# Substitutions in a minibinder against a DUF1572 family protein

The target was a DUF1572 family protein from a Gemmatimonadaceae bacterium.

Target sequence: MTSAFLIASRDYLLDEYLPKIRLVTTPLTDDDIWWRPVEGSNSIGNLILHIEGNARQWILGGVAGRENHRDRDGEFAARDGHSKAQLLTSLTASFRELGSAIMAVAPARLDEPRVIQGADTTVFGAIYHVVEHVSMHTGQIIQLAKWRAPGTVRLYEASSTSFTPLWKPDSTVAASADATGIADLSEG

Starting binder sequence: SIQKILRQLRALAKKYANASDEEKKKALKKLFKKNPGISKDDFANLASLQEPFEDLALEPGFADYLEQ

This is the structural model for those sequences.
């Protein structure tokens, strides 16, 4: 376990998952945000509230020791009451706080025990849980967005020699490793 | 299309990378006006994906400024 873990955790949250969520929701209406494919499934709105609530509980609460007031049942019960802009603004602010909290962790403390949401874990385990959890739900959000706005959202722009991630600032060399045929699988 | 707007924003980000905040905001407003099919909030969201514009596009009131 190293400081590389903390940097990567912040970078995936701020530079991968959040930008992907912001990009794929751009063509969606508020109705699309709250759409559910079947009774009993979750909307994009539910998943955004859930990602935010989980990440705040585990990192800001459990790792950083801040007061945390989470309404988990409300995350899944919501059917409206938030616009797309409100959800994205809140999620962005929360992820910036998470990034700061992650970078404030001294690497020597990664093995410290924590009890979070009734589970025994460590500082490392809590941060890893949040990164893994956001990754999984980002995939669900991308799929729901593709169902509501098919053909309108691309995560990459390809050329004959490279792929350019559309959710990132222009990084002239980043596309080589991400631009293989494998990059197309990451969208789906 | 969103891809067209993203390409325009990336080009603008390169051109204005070292510009003042006021120059960046004016350039963003001009680009927004050229793309009437996107809402102010969606445009601000896309602009925030470009590093030189991230903090500006996330400021309260930026989307309203685009419409002035």

All structures and binding outcomes described here were computed predictions, not experimental measurements.

## Trial 1: L6V and L58D

In the starting binder, the first reference, L6 in helix 1 grazed target L23 and L166, while L58 in helix 4 rested against target T92. Together, L6V and L58D were expected to enhance affinity, and the variant became the reference.

V6 packed against target L166, and D58 formed salt bridges with target R22 and R96. Elsewhere, binder R10 gained a hydrogen bond to the backbone of target P165 and binder L49 reached target W167, while binder N45 lost its hydrogen bond to target T26. A carboxylate plausibly suited two arginines better than leucine did, although the trial did not separate the substitutions.

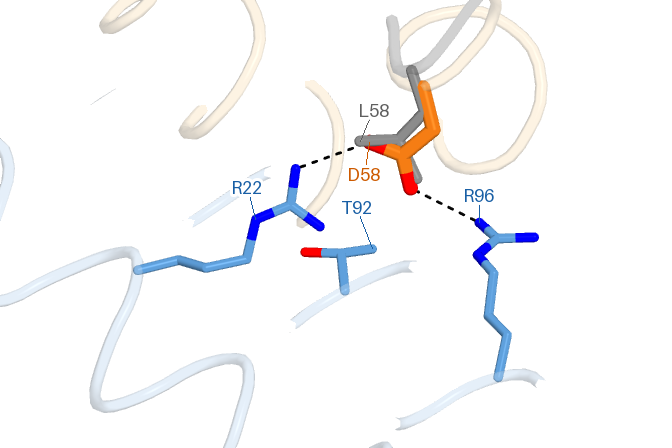
L58D is shown with target R22, T92 and R96, with the old side chain in gray, the new one in orange and target residues in blue. The close-ups each come from a single predicted structure, whose polar contacts are dashed; a bond that most other predictions lack is treated as absent in the text.

## Trial 2: L49W

Binder L49, in helix 3, lay against target P19, L23 and W167. With tryptophan in its place, predicted affinity was far lower, and the reference was kept.

The variant could not be placed reliably on the target. The indole ring may have been too bulky for a nonpolar patch that accommodated leucine.

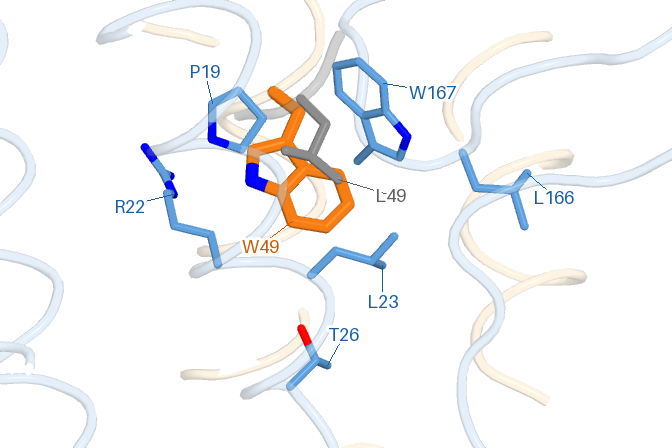
L49W is shown with target residues including P19, L23 and W167.

## Trial 3: R7H and E51T

Binder R7, in helix 1, formed a salt bridge with target E157, and binder E51, in helix 4, only brushed target P169. The predicted effect of R7H with E51T was positive, and both were carried forward.

H7 packed against target E157 and hydrogen-bonded to it, while T51 remained in marginal contact with target P169. The compact imidazole may have fitted this glutamate well, but removing the charge at position 51 could also have contributed.

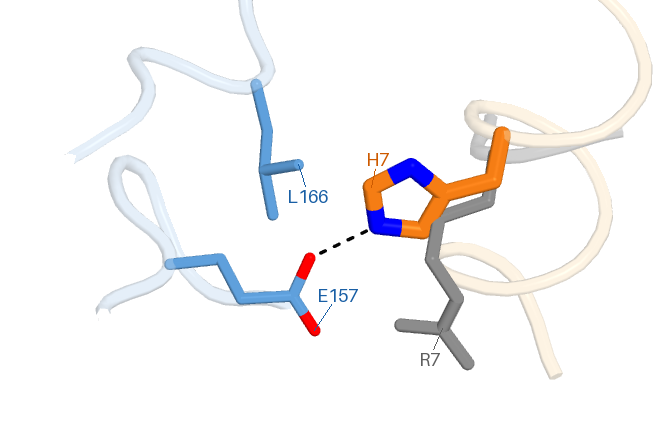
R7H is shown beside target E157 and L166.

## Trial 4: S48A

The serine at binder position 48, in helix 3, made a hydrogen bond to target R22. Replacing it with alanine was predicted to be helpful, so S48A entered the reference.

A48 made only slight contact with target R22, and binder N45 lost its hydrogen bond to that residue's backbone. These contacts did not explain the gain. Alanine's greater preference for helices may have outweighed the lost bonds.

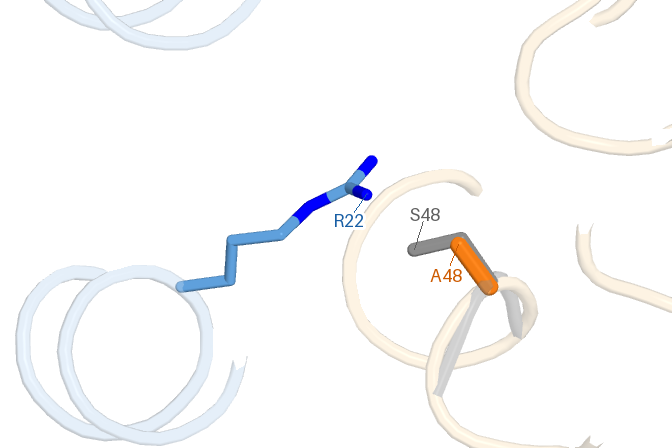
S48A is shown next to target R22.

## Trial 5: V6I and N45D

Binder V6 sat against target L166, and binder N45, in helix 3, hydrogen-bonded to target R22. The variant carrying V6I and N45D ranked far worse and was set aside.

No dependable binding arrangement emerged. Aspartate might seem a natural partner for arginine, but it lacks asparagine's side-chain hydrogen-bond donor and is harder to strip of water. Either that change or isoleucine's extra bulk could have been responsible.

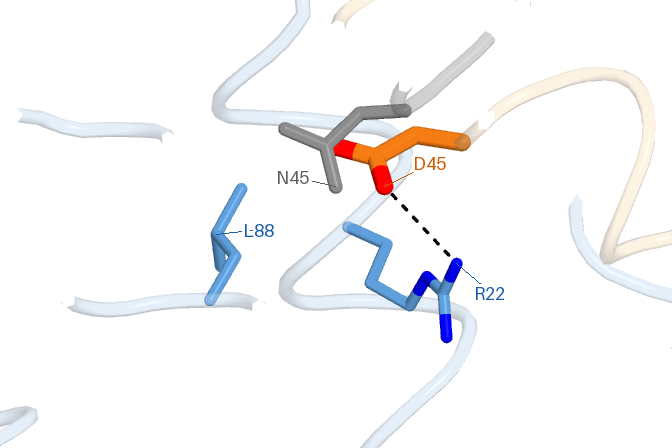
N45D is shown with target R22 and L88.

## Trial 6: D58M

Binder D58 bridged target R22 and R96. Substituting methionine was expected to reduce affinity, and the aspartate stayed.

M58 packed against target T92, with neither salt bridge. Binder A48 and L49 gained contact with target R22, while L49 lost target L23. The new packing apparently did not repay the loss of charge pairing.

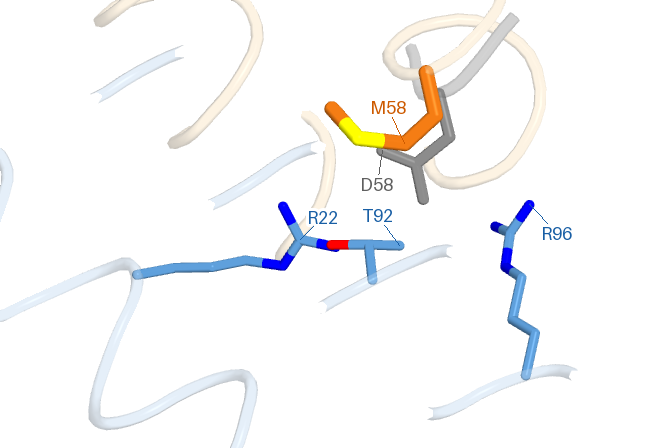
D58M is shown among target R22, T92 and R96.

## Trial 7: D58P

Proline replaced the same binder aspartate, the partner of target R22 and R96. Predicted affinity was lower, leaving the reference unchanged.

P58 scarcely reached either arginine. Binder N45 regained hydrogen bonds to target T26 and the target R22 backbone, and binder A48 packed against that arginine. The missing salt bridges probably outweighed these gains, and proline may also have strained helix 4.

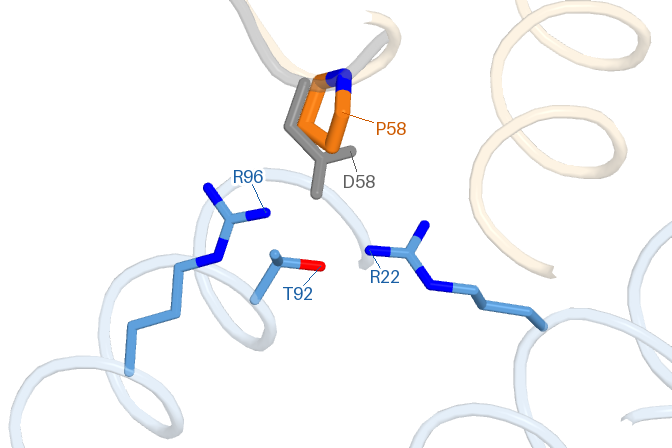
D58P is shown with target R22, T92 and R96.

## Trial 8: H7F and D42E

Binder H7 hydrogen-bonded to target E157, while binder D42, in helix 3, touched target T26 and formed a salt bridge with target K84. H7F with D42E had a negative predicted effect, and neither was retained.

F7 lay against target E157 and L166 without the hydrogen bond. E42 still touched target T26 but lost the salt bridge, and binder D41 lost contact with target A85. New polar contacts from binder N45 and E54 apparently did not compensate. Either the nonpolar ring or the longer acid could have caused the decline.

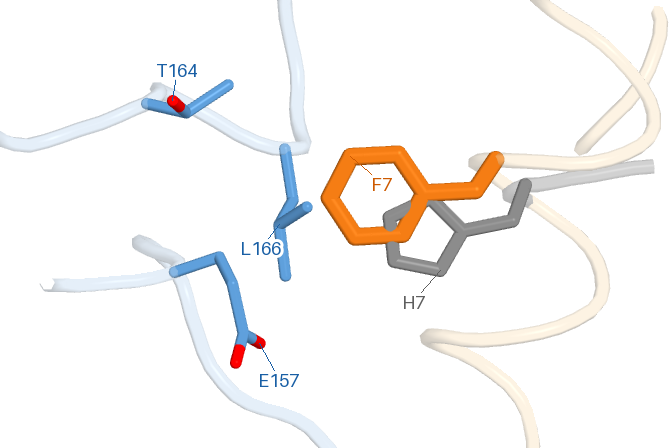
H7F is shown with target E157, T164 and L166.

## Trial 9: R10K and D42Q

Binder R10, in helix 1, hydrogen-bonded to the backbone of target P165 and K168 and touched target D170, while binder D42 paired with target K84. The combination of R10K and D42Q ranked worse than the reference and was dropped.

K10 kept the bond to target K168, packed against target L166 and formed a salt bridge with target D170, but lost the bond to target P165. Q42 exchanged the salt bridge for a hydrogen bond to the target T26 backbone. Contacts elsewhere changed as in trial 8. Arginine's branched head may have spanned the backbone sites better than lysine's single amine, though the lost charge at position 42 was an equally plausible cause.

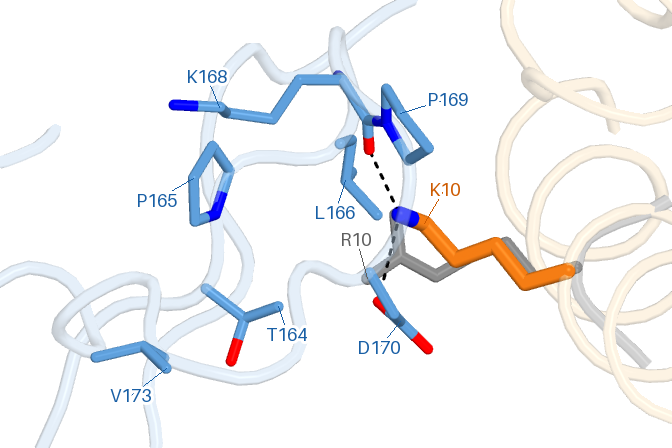
R10K is shown with target residues including P165, L166, K168 and D170.

## Trial 10: Q3R and L49Q

In the reference, binder Q3 in helix 1 hydrogen-bonded to target E157 and touched target L166, and binder L49 rested on target P19 and L23. Q3R with L49Q was predicted to be very harmful, so the reference stood.

R3 formed a salt bridge with target E157. Q49 hydrogen-bonded to the target P19 backbone and touched target W167, but leucine's packing was gone. A polar amide on this nonpolar patch was a likely liability, although its effect was not isolated.

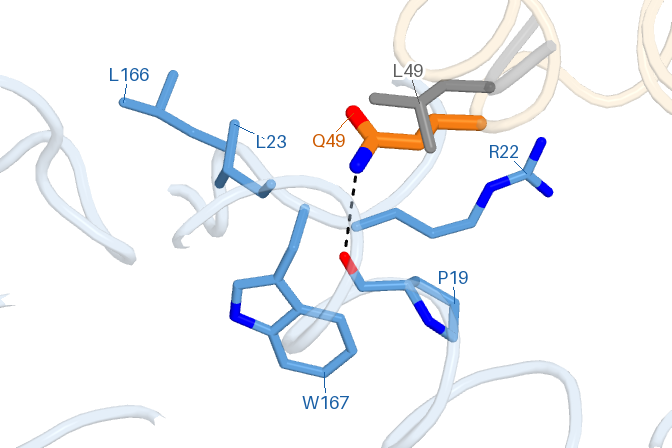
L49Q is shown with target residues including P19, L23 and W167.

## Trial 11: L49K and D58K

Lysines replaced binder L49, which contacted target P19 and L23, and binder D58, which paired with target R22 and R96. Predicted affinity was far lower, and both substitutions were discarded.

The modelled complex was too uncertain for its contacts to be read. A charge on the nonpolar patch, repulsion from the two arginines, or both could have accounted for the result.

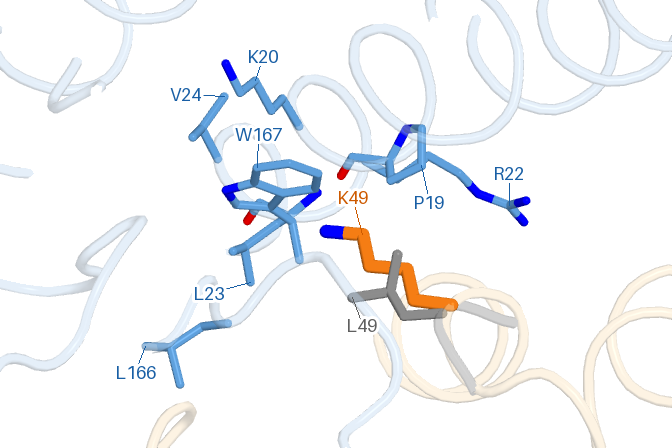
L49K is shown laid onto the reference pose, near target P19, L23 and W167.

## Trial 12: E54R

Binder E54, in helix 4, made only glancing contact with target R96 in the reference. Reversing its charge with E54R was expected to enhance affinity greatly, and this variant became the reference.

R54 formed a salt bridge with target D15, although it also lay close to the like charge of target R96. The long side chain had reached a new acidic partner, which apparently more than offset any repulsion.

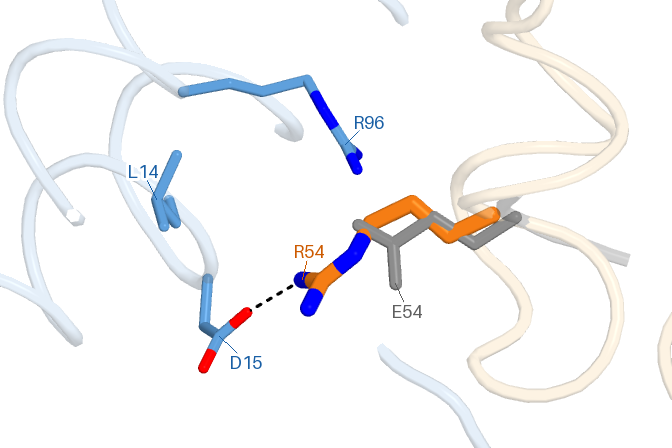
E54R is shown with target L14, D15 and R96.

## Trial 13: R54Q and D55E

Binder R54 paired with target D15, and its neighbor D55 paired with target R96. With R54Q and D55E, the design ranked far worse and was not kept.

Both salt bridges disappeared, leaving Q54 and E55 just skimming target R96, and binder N45 no longer packed against target R22. The lost ion pairs probably mattered, in unknown proportions. Keeping a negative charge at position 55 was not enough to preserve its bridge in this variant.

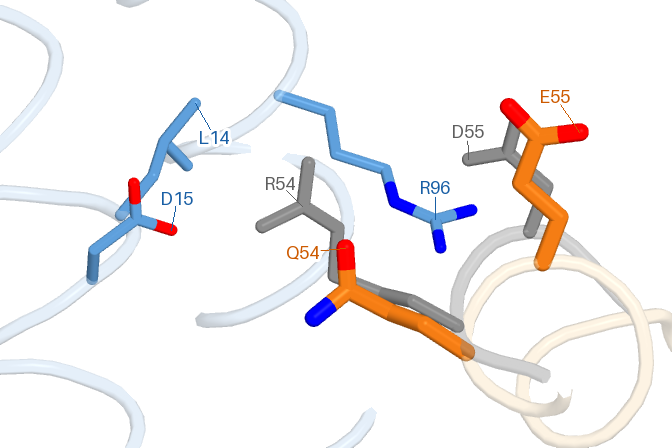
R54Q and D55E are shown beside target L14, D15 and R96.

## Trial 14: I2N and R10E

Binder I2, in helix 1, lay against target T26 and P27, while binder R10 held the target backbone at P165 and K168. The predicted effect of I2N with R10E was strongly negative, and the reference remained.

The binder shifted on the target. N2 touched only target T26, and E10 rested against target P169 without either backbone bond. Glutamate's carboxylate could not donate those bonds and may have been repelled by target D170, while the loss of nonpolar packing at position 2 may have added to the cost.

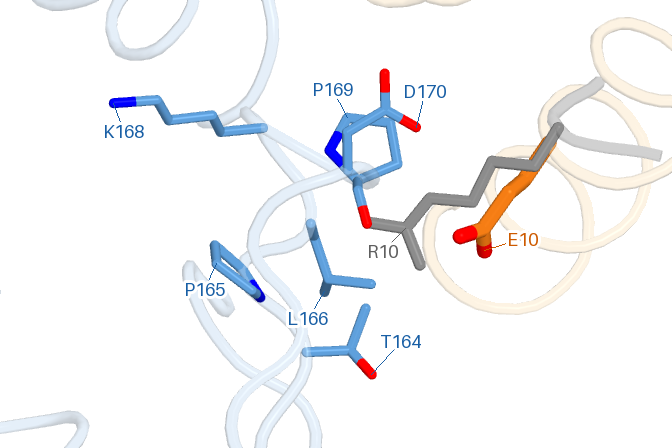
R10E is shown with target residues including P165, K168, P169 and D170.

## Trial 15: D42R

Arginine replaced binder D42, which sat against target T26 and paired with target K84. The substitution was expected to reduce affinity sharply and was not adopted.

The prediction gave no trustworthy placement of the binder. A large cation probably fitted poorly where a short acid had faced a lysine.

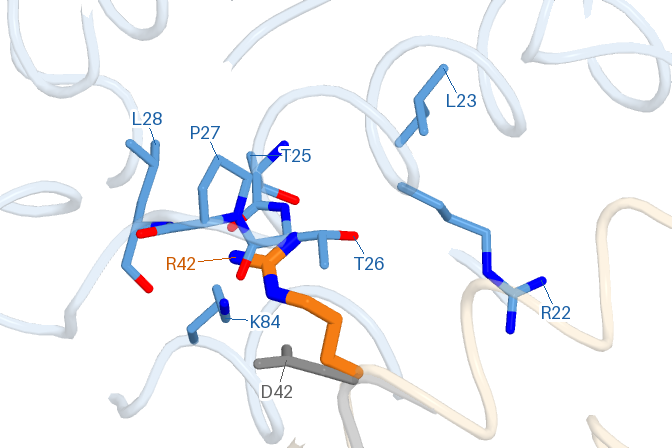
D42R is shown laid onto the reference pose, near target T26, P27 and K84.

## Trial 16: R54Y

Binder R54, bridged to target D15 and close to target R96, was changed to tyrosine. The variant ranked far worse, so arginine was retained.

Y54 packed against target R96 and hydrogen-bonded to it through the binder backbone, but the bridge to target D15 was absent. This suggested that the salt bridge was worth more than the new contacts and the relief of repulsion combined.

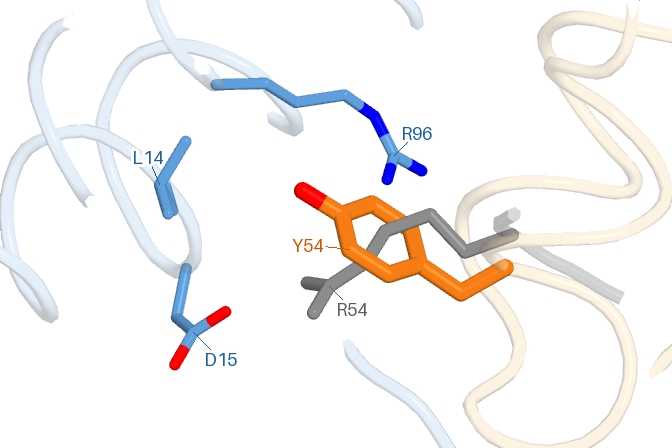
R54Y is shown with target L14, D15 and R96.

## Trial 17: D58A

In the current reference, binder D58 touched target T92 as well as pairing with target R22 and R96. Shortening it to alanine was predicted to be very harmful, and the reference was unchanged.

A58 had little contact with target T92 or R96. Packing against target R22 passed from binder N45 to binder A48 and L49, and L49 lost target L23. Since alanine is small and favors helices, the missing carboxylate was a likelier cause than crowding or strain.

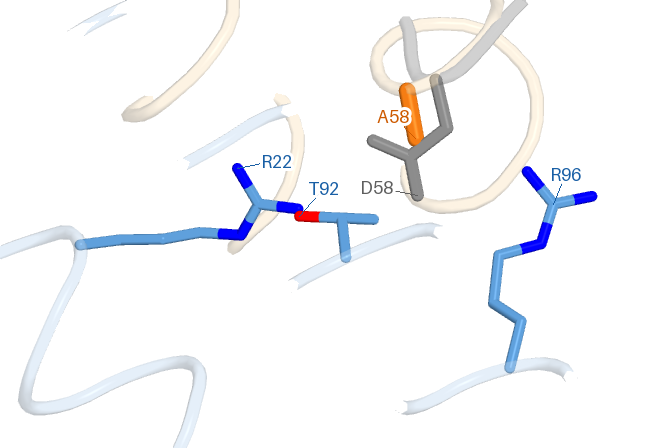
D58A is shown among target R22, T92 and R96.

## Trial 18: D58L

This substitution restored the starting leucine in place of binder D58, the partner of target R22 and R96. Predicted affinity was far lower, and the aspartate was kept.

L58 rested against target T92 without salt bridges, and binder L49 again lost target L23. Made alone, this reversal supported the inference that L58D had contributed to the gain in trial 1.

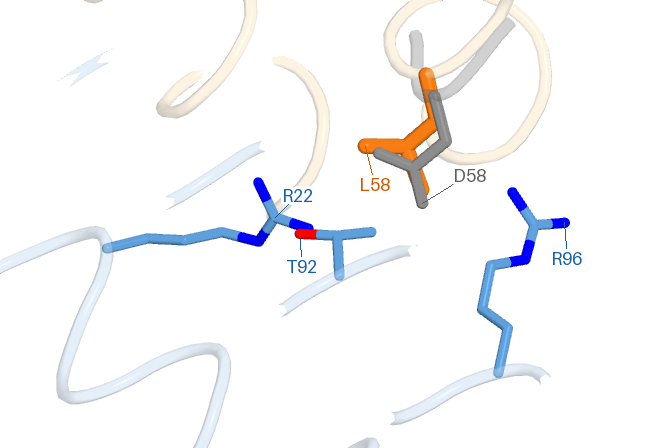
D58L is shown with target R22, T92 and R96.

## The resulting design and the target's preferences

The best design was the reference established in trial 12. It carried L6V, R7H, S48A, E51T, E54R and L58D, ranked far better than the start, and had a confidently predicted interface.

Final binder sequence: SIQKIVHQLRALAKKYANASDEEKKKALKKLFKKNPGISKDDFANLAALQTPFRDLADEPGFADYLEQ

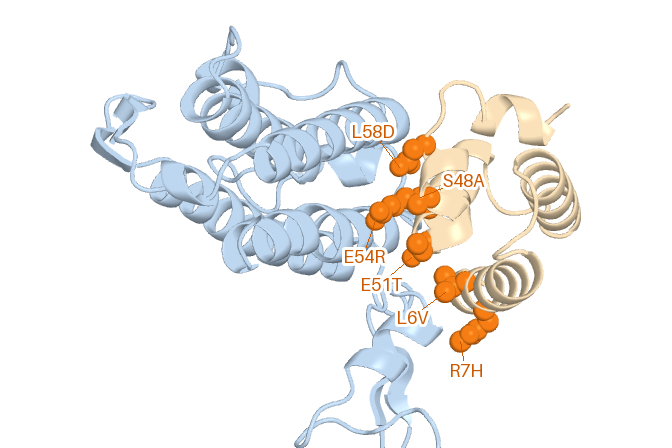
The whole final complex is shown with the target in pale blue, the binder in pale orange and side chains that differ from the start as orange spheres.

The predictions favored a precise charge pattern on binder helix 4: arginine at 54 for target D15, and aspartate at 58 for target R22 and R96. Single substitutions supported both. Aspartate at 55 also paired with target R96, though it was never varied alone.

On binder helix 3, they favored leucine at 49 against target P19 and L23, a short acid at 42 facing target K84, and alanine over serine at 48. Support for asparagine at 45, beside target R22, came only from a paired substitution. The same caution applied to helix 1, where the preferred set was isoleucine at 2 against target T26 and P27, valine at 6, histidine at 7 for target E157, and arginine at 10 for the target backbone at P165 and K168.

The changes to avoid, according to the predictions, were removing the charge at binder position 54 or 58, reversing it at 42, and placing a bulky ring at 49. Variants with a polar or charged residue at 49, or an acid at 10, also ranked far worse, although each carried a second substitution.